Tuning a nanobody against a Bro-N domain-containing protein

The surface covered by this nanobody had two parts: a helical face of the target, with exposed hydrophobic side chains and arginines, and a neighboring stretch of beta strands. The target was a Bro-N domain-containing protein, possibly just one domain of it. All structures and binding effects here were computed, not measured.

Target sequence: MDKALVVFQDKKIRRLWHDNRWFYSVVDIVAILIEQEDFQTARKYWNKLSQRIREEGSEVVTNCHRLRLSVPDGKMRETDCADARSIFRIIQSIPSKKAEVV

Starting nanobody: QVQLVESGGGLVQAGGSLRLSCAASGFTFSRAYMYWYRQAPGKEREWVAAISPDGDDIRYADSVKGRFTISRDNAKNTVYLQMNSLKPEDTAVYYCNVLYVTSSGELYIYWGQGTQVTVSA

Folding the sequences together gives this model.
């Protein structure tokens, strides 16, 4: 209870207003949930998870929207984005990591 | 300030039942997605059950389906986990977890302190 606060303001969770609701970068959320400072590790984790979900016939990844988000060099790149309900389902697939360390 | 306080844990014999509660405060509970996780000694924390804000989407891990029931009472800002037919393998610290998005699009994730459940043979 003391903390474990994940606040958008101080974290790089990219988001986009689309179809009258907020969509969030899935890789950015995965990075926070697995407590991984290395963005590439979070991206690899998501790539493997999403592939496994598709192979199992689940539509949760199909319900992610490929939306264009800005990157530091000013270009726009497509990435998987999800609204809160889709994130709710994706989080279920993420095993707990290192929680006992605290 | 956000608080999640789990209660209802304890020692129970195999085959018994327990009901866990998670009392929430400091955010708009009716907009929150709620989860139960558990962590056994020496193991990674694992997801157990989840429930959407209005209760229309309820999910369970395969290991607890048919034995555990998640529910919520939005008037009391409380989520429950009814655990029936308990097995020694259910022994763990059980954690409440929330995913909450504000009206301005801010995303928050909070963990509770946990409550111990011990199932004896």
């Amino acid at each position: 209870m003391d903390k474990a606060l994940v606040v958008f303001q101080d974290k790089k969770i990219r988001r986009l207003w689309h179809d009258n609701r907020w969509f969030y970068s899935v890789v950015d959320i995965v990075a926070i949930l697995i407590e991984q400072e290395d963005f590439q590790t979070a991206r690899k984790y998501w790539n493997k998870l999403s592939q496994r979900i598709r192979e199992e016939g689940s539509e949760v990844v199909t319900n992610c929207h490929r939306l264009r988000l800005s990157v530091p060099d000013g270009k726009m790149r497509e990435t998987d984005c999800a609204d809160a309900r889709s994130i709710f389902r994706i989080i279920q697939s993420i095993p707990s990591k290192k929680a006992e360390v605290v | 300030q956000v608080q999640l306080v789990e209660s209802g844990g304890g020692l129970v014999q195999a085959g018994g039942s327990l009901r866990l509660s998670c009392a929430a405060s400091g955010f708009t509970f009716s907009r929150a997605y709620m989860y139960w996780y558990r962590q056994a000694p020496g193991k990674e924390r694992e997801w157990v059950a989840a429930i959407s804000p209005d209760g229309d989407d309820i999910r369970y891990a395969d290991s607890v389906k048919g034995r555990f029931t998640i529910s919520r009472d939005n008037a009391k800002n409380t989520v429950y986990l009814q655990m029936n037919s308990l097995k020694p393998e259910d022994t763990a610290v059980y954690y409440c977890n929330v995913l909450y998005v504000t009206s301005s699009g801010e995303l928050y994730i909070y963990w509770g302190q946990g409550t111990q459940v011990t199932v004896s043979a």

Numbering is sequential along each chain, with no antibody scheme applied. In the starting model, the binder's CDR1 and CDR2 sat around target R85, F88 and Q92, while CDR3 reached across to target V7, R15 and Y24. Each design made one substitution in the baseline, meaning the best binder up to that point.

1. The V101D variant was predicted to bind about as well as the baseline. In CDR3, V101 had only grazed target Y24 and A84, whereas the aspartate lay against Y24 and hydrogen bonded to it. Binder S103 gained a backbone hydrogen bond to target W22, and binder L107 and W111 reached target I29 and F8, respectively. However, binder G105 lost its backbone bond to Y24, which may have offset the gains. The baseline stayed.

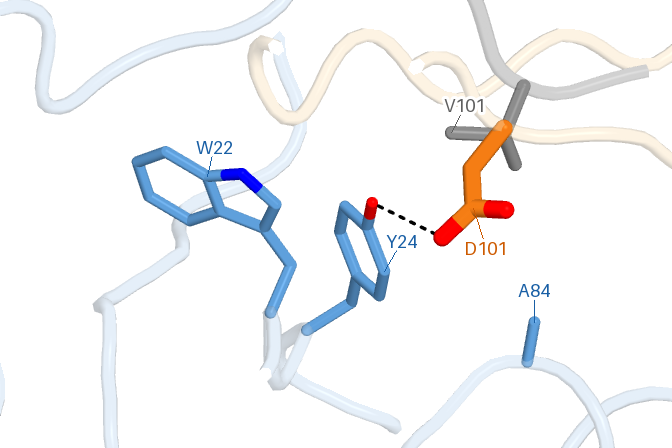
V101D beside target W22, Y24 and A84, with the old side chain gray, the new one orange and target residues blue. Here and below, any dashes link polar atoms that lie close in one sampled model; the text follows the consensus of the predictions, so the two can differ.

2. In the Y33P variant, predicted recognition of the target was far poorer than in the baseline. This CDR1 tyrosine had rested against target A84, R85 and F88, and with proline the complex could not be modelled reliably. Proline removes the broad aromatic surface and also constrains the backbone, so either change could have been responsible.

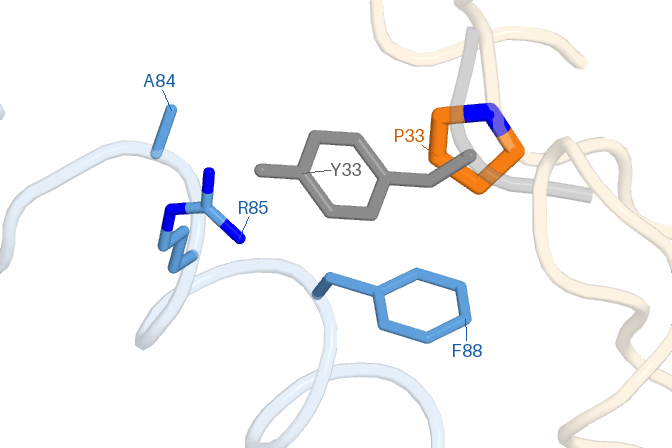
Y33P with target A84, R85 and F88.

3. For G105R, the computed binding call was greatly weakened relative to the baseline. G105 in CDR3 had made backbone hydrogen bonds to target R15 and Y24, and the arginine variant gave no dependable binding arrangement. Glycine permits close approach and unusual backbone angles, and a long, positive side chain near R15 plausibly suited neither the space nor the charge.

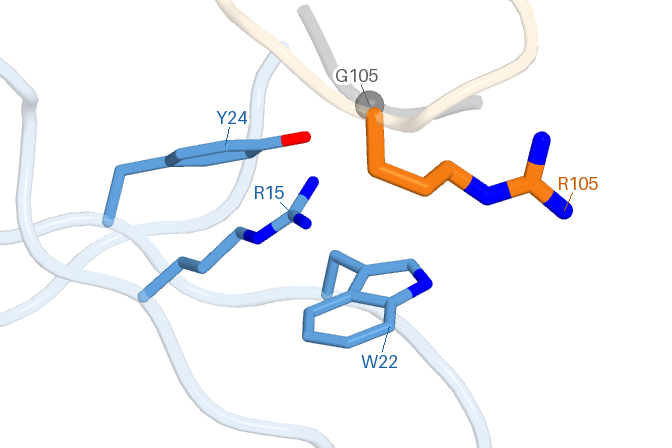
G105R with target R15, W22 and Y24.

4. Relative to the baseline, S104A made an essentially equivalent binder in the prediction. This CDR3 residue hydrogen bonded to target R15 through its backbone, and alanine kept that bond. The serine hydroxyl therefore seemed to contribute little. The substitution was not carried forward.

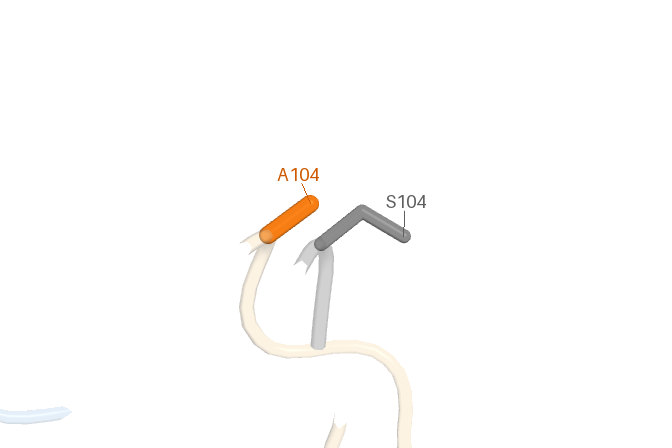
S104A, with no target residue close enough to be drawn.

5. E106N was predicted to weaken binding. The CDR3 glutamate had made only glancing contact with target Q9, R15 and Y24, yet the asparagine variant could not be placed on the target with confidence. Such light contacts did not explain the result, although losing a negative charge near R15 was one possibility.

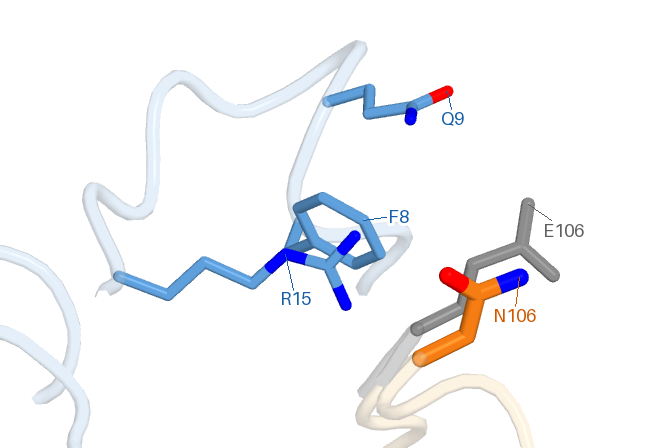
E106N with target F8, Q9 and R15.

6. The predicted binding outlook for S52N was neutral. In CDR2, S52 had brushed target R85 and F88, and the larger asparagine settled against F88. Meanwhile, binder D56 lost its salt bridge with R85. The extra packing and the lost charge pair may have cancelled, or neither may have mattered much. The baseline kept its serine.

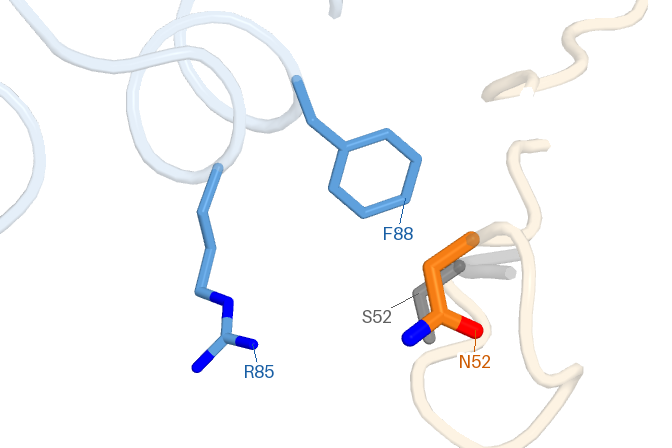
S52N with target R85 and F88.

7. The I109L variant was a stronger predicted binder than the baseline. I109 in CDR3 had lain at the fringe of target L5, V6 and L33, whereas leucine packed against target F8. Binder L107 also reached F8, and binder E106 met target V6. Leucine is the same size as isoleucine but branches farther from the backbone, which probably let the loop fit this hydrophobic patch more closely. This design became the baseline.

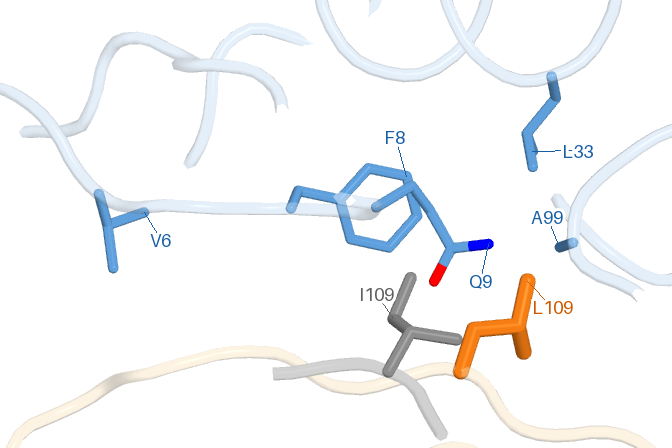
I109L with target V6, F8, Q9, L33 and A99.

8. In the G105S variant, modelled recognition was much poorer than in the new baseline. The glycine had still been making its backbone bonds to target R15 and Y24, and serine left no trustworthy model of the complex. Because serine is small and uncharged, arginine's bulk and charge could not account for both results. More likely, the loop needed glycine's backbone freedom or had no room for a side chain.

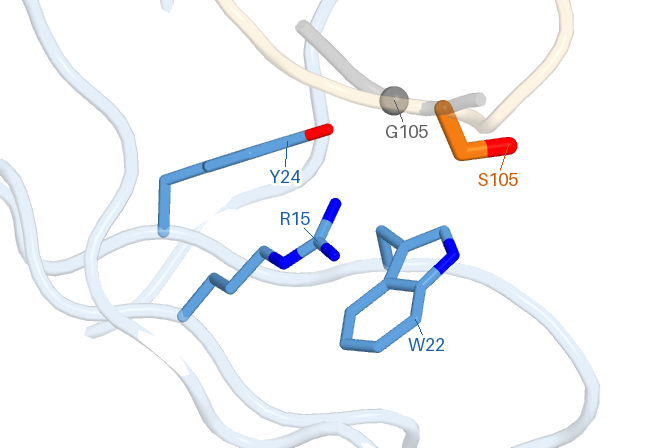
G105S with target R15, W22 and Y24.

9. For D57G, the predicted call was about unchanged relative to the baseline. The CDR2 aspartate had formed a salt bridge with target R85, while glycine only skimmed R85 and F88. Binder D56 lost its bridge to R85 too, though binder R59 gained contact with target R89 and binder W111 with target S96. These salt bridges seemed dispensable, perhaps because water competes well for exposed charges. D57 stayed in the baseline.

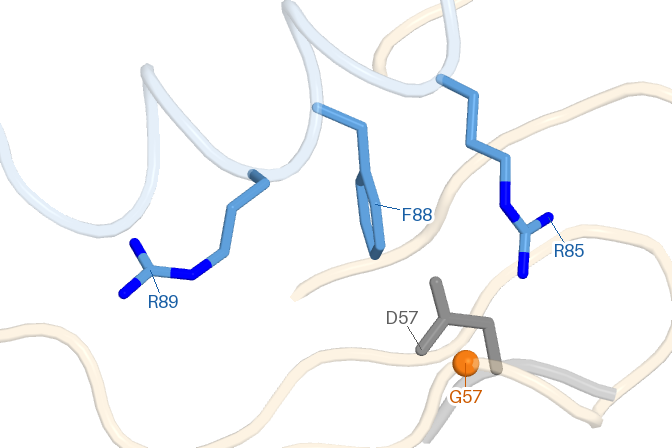
D57G with target R85, F88 and R89.

10. Relative to the baseline, Y33V was predicted to make a far poorer binder. The tyrosine had been lying against target R85 and F88, and no convincing bound arrangement emerged with valine. Valine is hydrophobic and lacks proline's backbone ring, so the result pointed toward a need for tyrosine's reach and flat aromatic face.

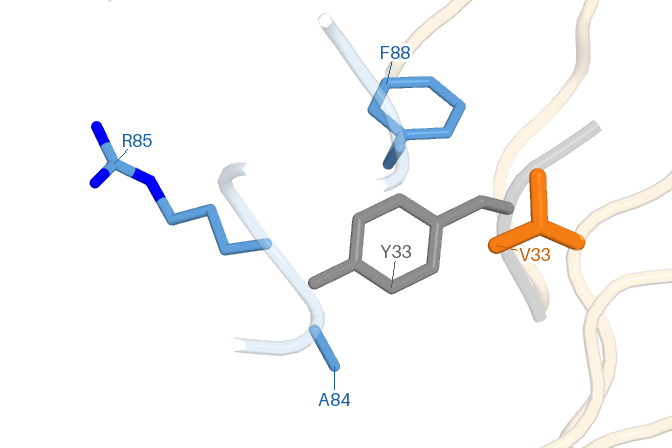
Y33V with target A84, R85 and F88.

11. V101D, now made alongside L109, strengthened predicted binding. Valine had contacted target A84, and aspartate kept that contact while packing and hydrogen bonding with target Y24, whose hydroxyl is a good partner for a carboxylate. Binder S103 gained its backbone bond to target W22, binder L107 reached target I29, and framework Q39 met target A99. Binder Y37 lost a hydrogen bond to the backbone of target I91. Unlike in design 1, G105 kept its bond to Y24, which may explain the different outcome. The baseline now carried V101D + I109L.

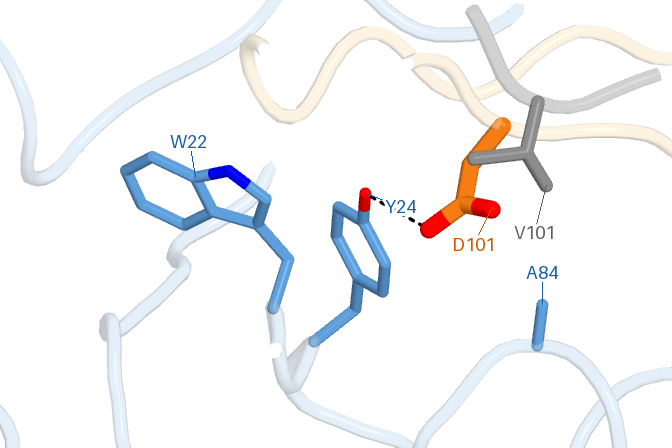
V101D in the L109 background, with target W22, Y24 and A84.

12. The computed outlook for Y33P on this baseline was strongly negative. Y33 had again covered target A84, R85 and F88, and proline again left the binder's position uncertain. The improved CDR3 apparently could not make up for losing this CDR1 contact.

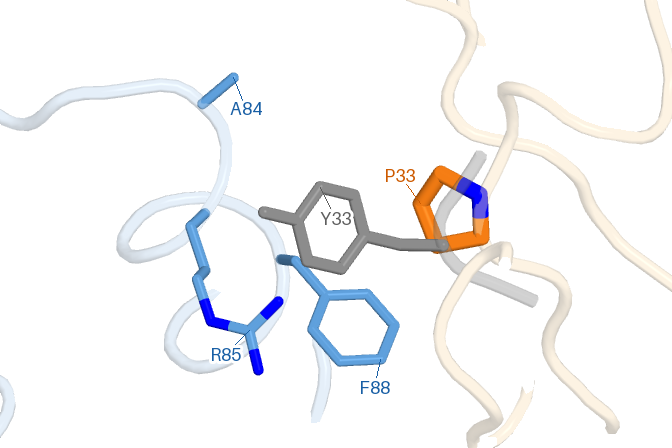
Y33P in the D101 and L109 background, with target A84, R85 and F88.

13. The Y33N variant was expected to be a much weaker binder than the baseline. Asparagine replaced the ring that had spanned target A84, R85 and F88, and no reliable complex was obtained. Proline, valine and asparagine differ in chemistry, but all are smaller and none is aromatic. The simplest inference was that this spot needed a large ring, which can lie against both phenylalanine and arginine.

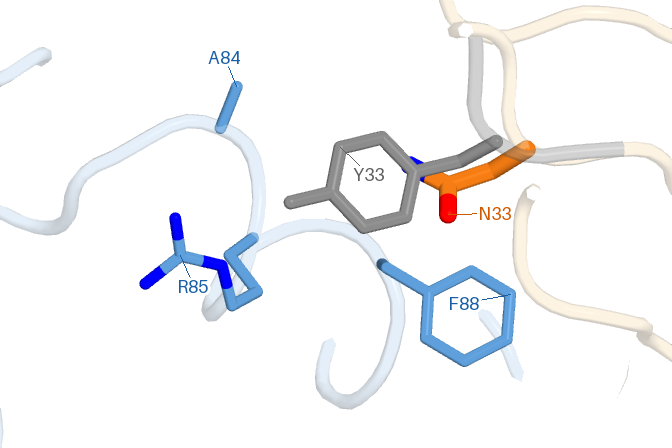
Y33N with target A84, R85 and F88.

14. In the S104E variant, predicted recognition roughly equalled that of the baseline. Glutamate preserved the backbone hydrogen bond to target R15 without adding a salt bridge, and binder Q39 lost its contact with target A99. As with alanine, the side chain seemed to matter little, probably because it pointed away from the target. Serine was retained.

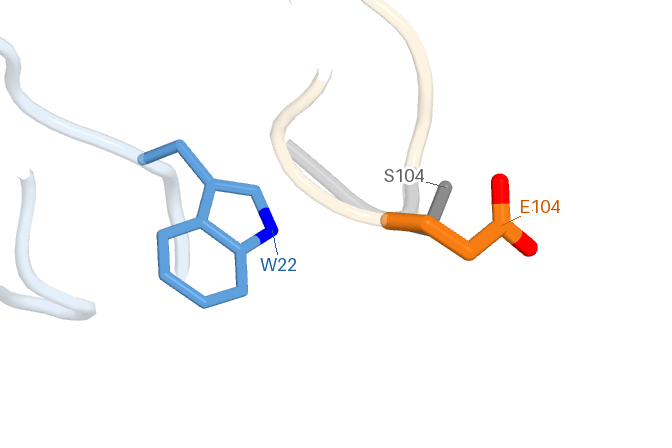
S104E with target W22.

15. For S104P, the modelled binding call was sharply weakened relative to the baseline. Serine, alanine and glutamate had all supported the backbone bond to target R15, but proline gave no credible docked structure. Proline has no backbone NH and allows few backbone angles, so it may have disrupted that bond or bent the loop beside G105.

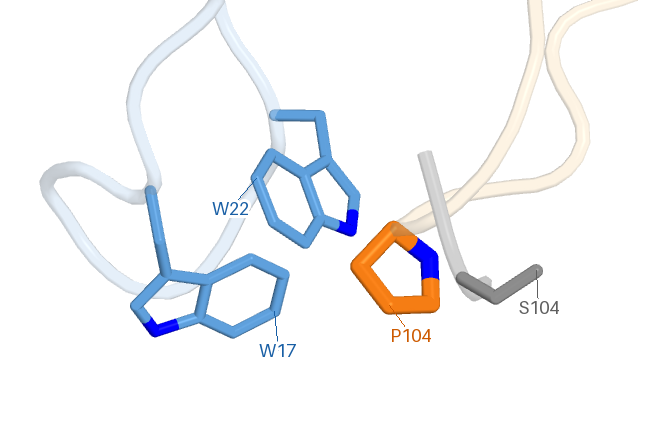
S104P laid onto the earlier design's pose, with target W17 and W22.

16. Relative to the baseline, Y35S made a better predicted binder. This CDR1 tyrosine had hydrogen bonded to the backbone of target F88 and packed against F88 and Q92, while serine kept only the packing with F88. Binder R45 gained contact with target S96, and binder R59 with target R89. Binder D56 and D57 lost salt bridges to target R85 and R89, respectively, and binder L99 lost contact with target I91. The contacts did not readily explain the gain, though removing a bulky ring may have let the surfaces settle together differently. The substitution was kept.

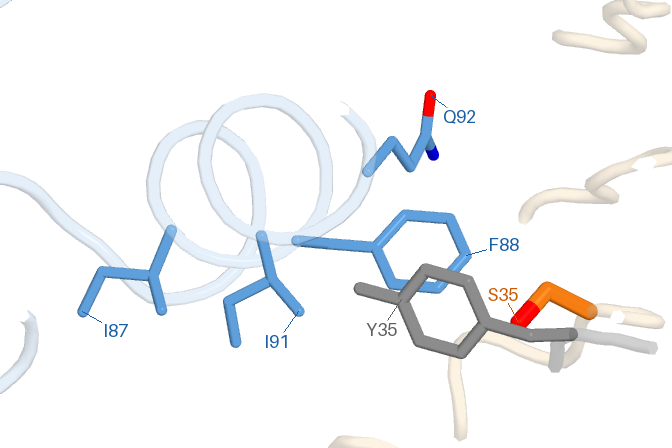
Y35S with target I87, F88, I91 and Q92.

The best design overall was Y35S + V101D + I109L. It was predicted to bind far better than the starting nanobody, although its modelled interface was only moderately confident.

Final nanobody: QVQLVESGGGLVQAGGSLRLSCAASGFTFSRAYMSWYRQAPGKEREWVAAISPDGDDIRYADSVKGRFTISRDNAKNTVYLQMNSLKPEDTAVYYCNVLYDTSSGELYLYWGQGTQVTVSA

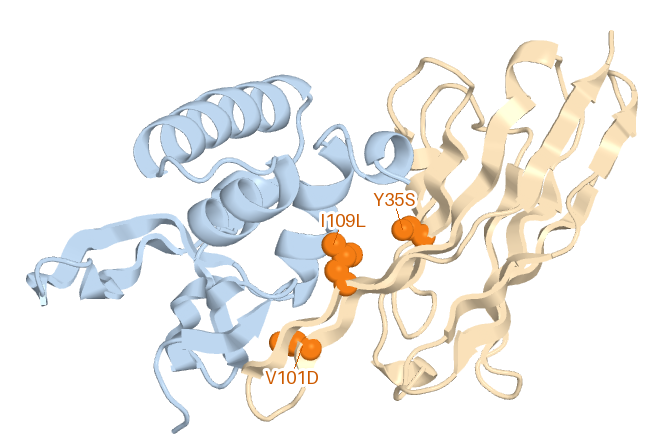
The final complex, with the target pale blue, the binder pale orange and the side chains that differ from the start shown as orange spheres.

On the target's helical face, the predictions favored keeping tyrosine at binder position 33 against R85 and F88, and avoiding smaller, nonaromatic replacements. Nearby, a small serine was preferred to tyrosine at binder position 35. Binder A50 and L99 also contacted F88, and framework Q39, R45 and W47 extended the interface, though none of these was varied. The CDR2 salt bridges appeared less important.

Along the target's strands, the predictions favored a CDR3 whose backbone could hydrogen bond to R15, W22 and Y24. That meant glycine at binder position 105 and no proline at 104, where serine, alanine and glutamate all served. Glutamate was preferred to asparagine at 106. Leucine at 109 suited the hydrophobic patch at target F8 and I91, and with that leucine present, aspartate at 101 was the favored partner for target Y24.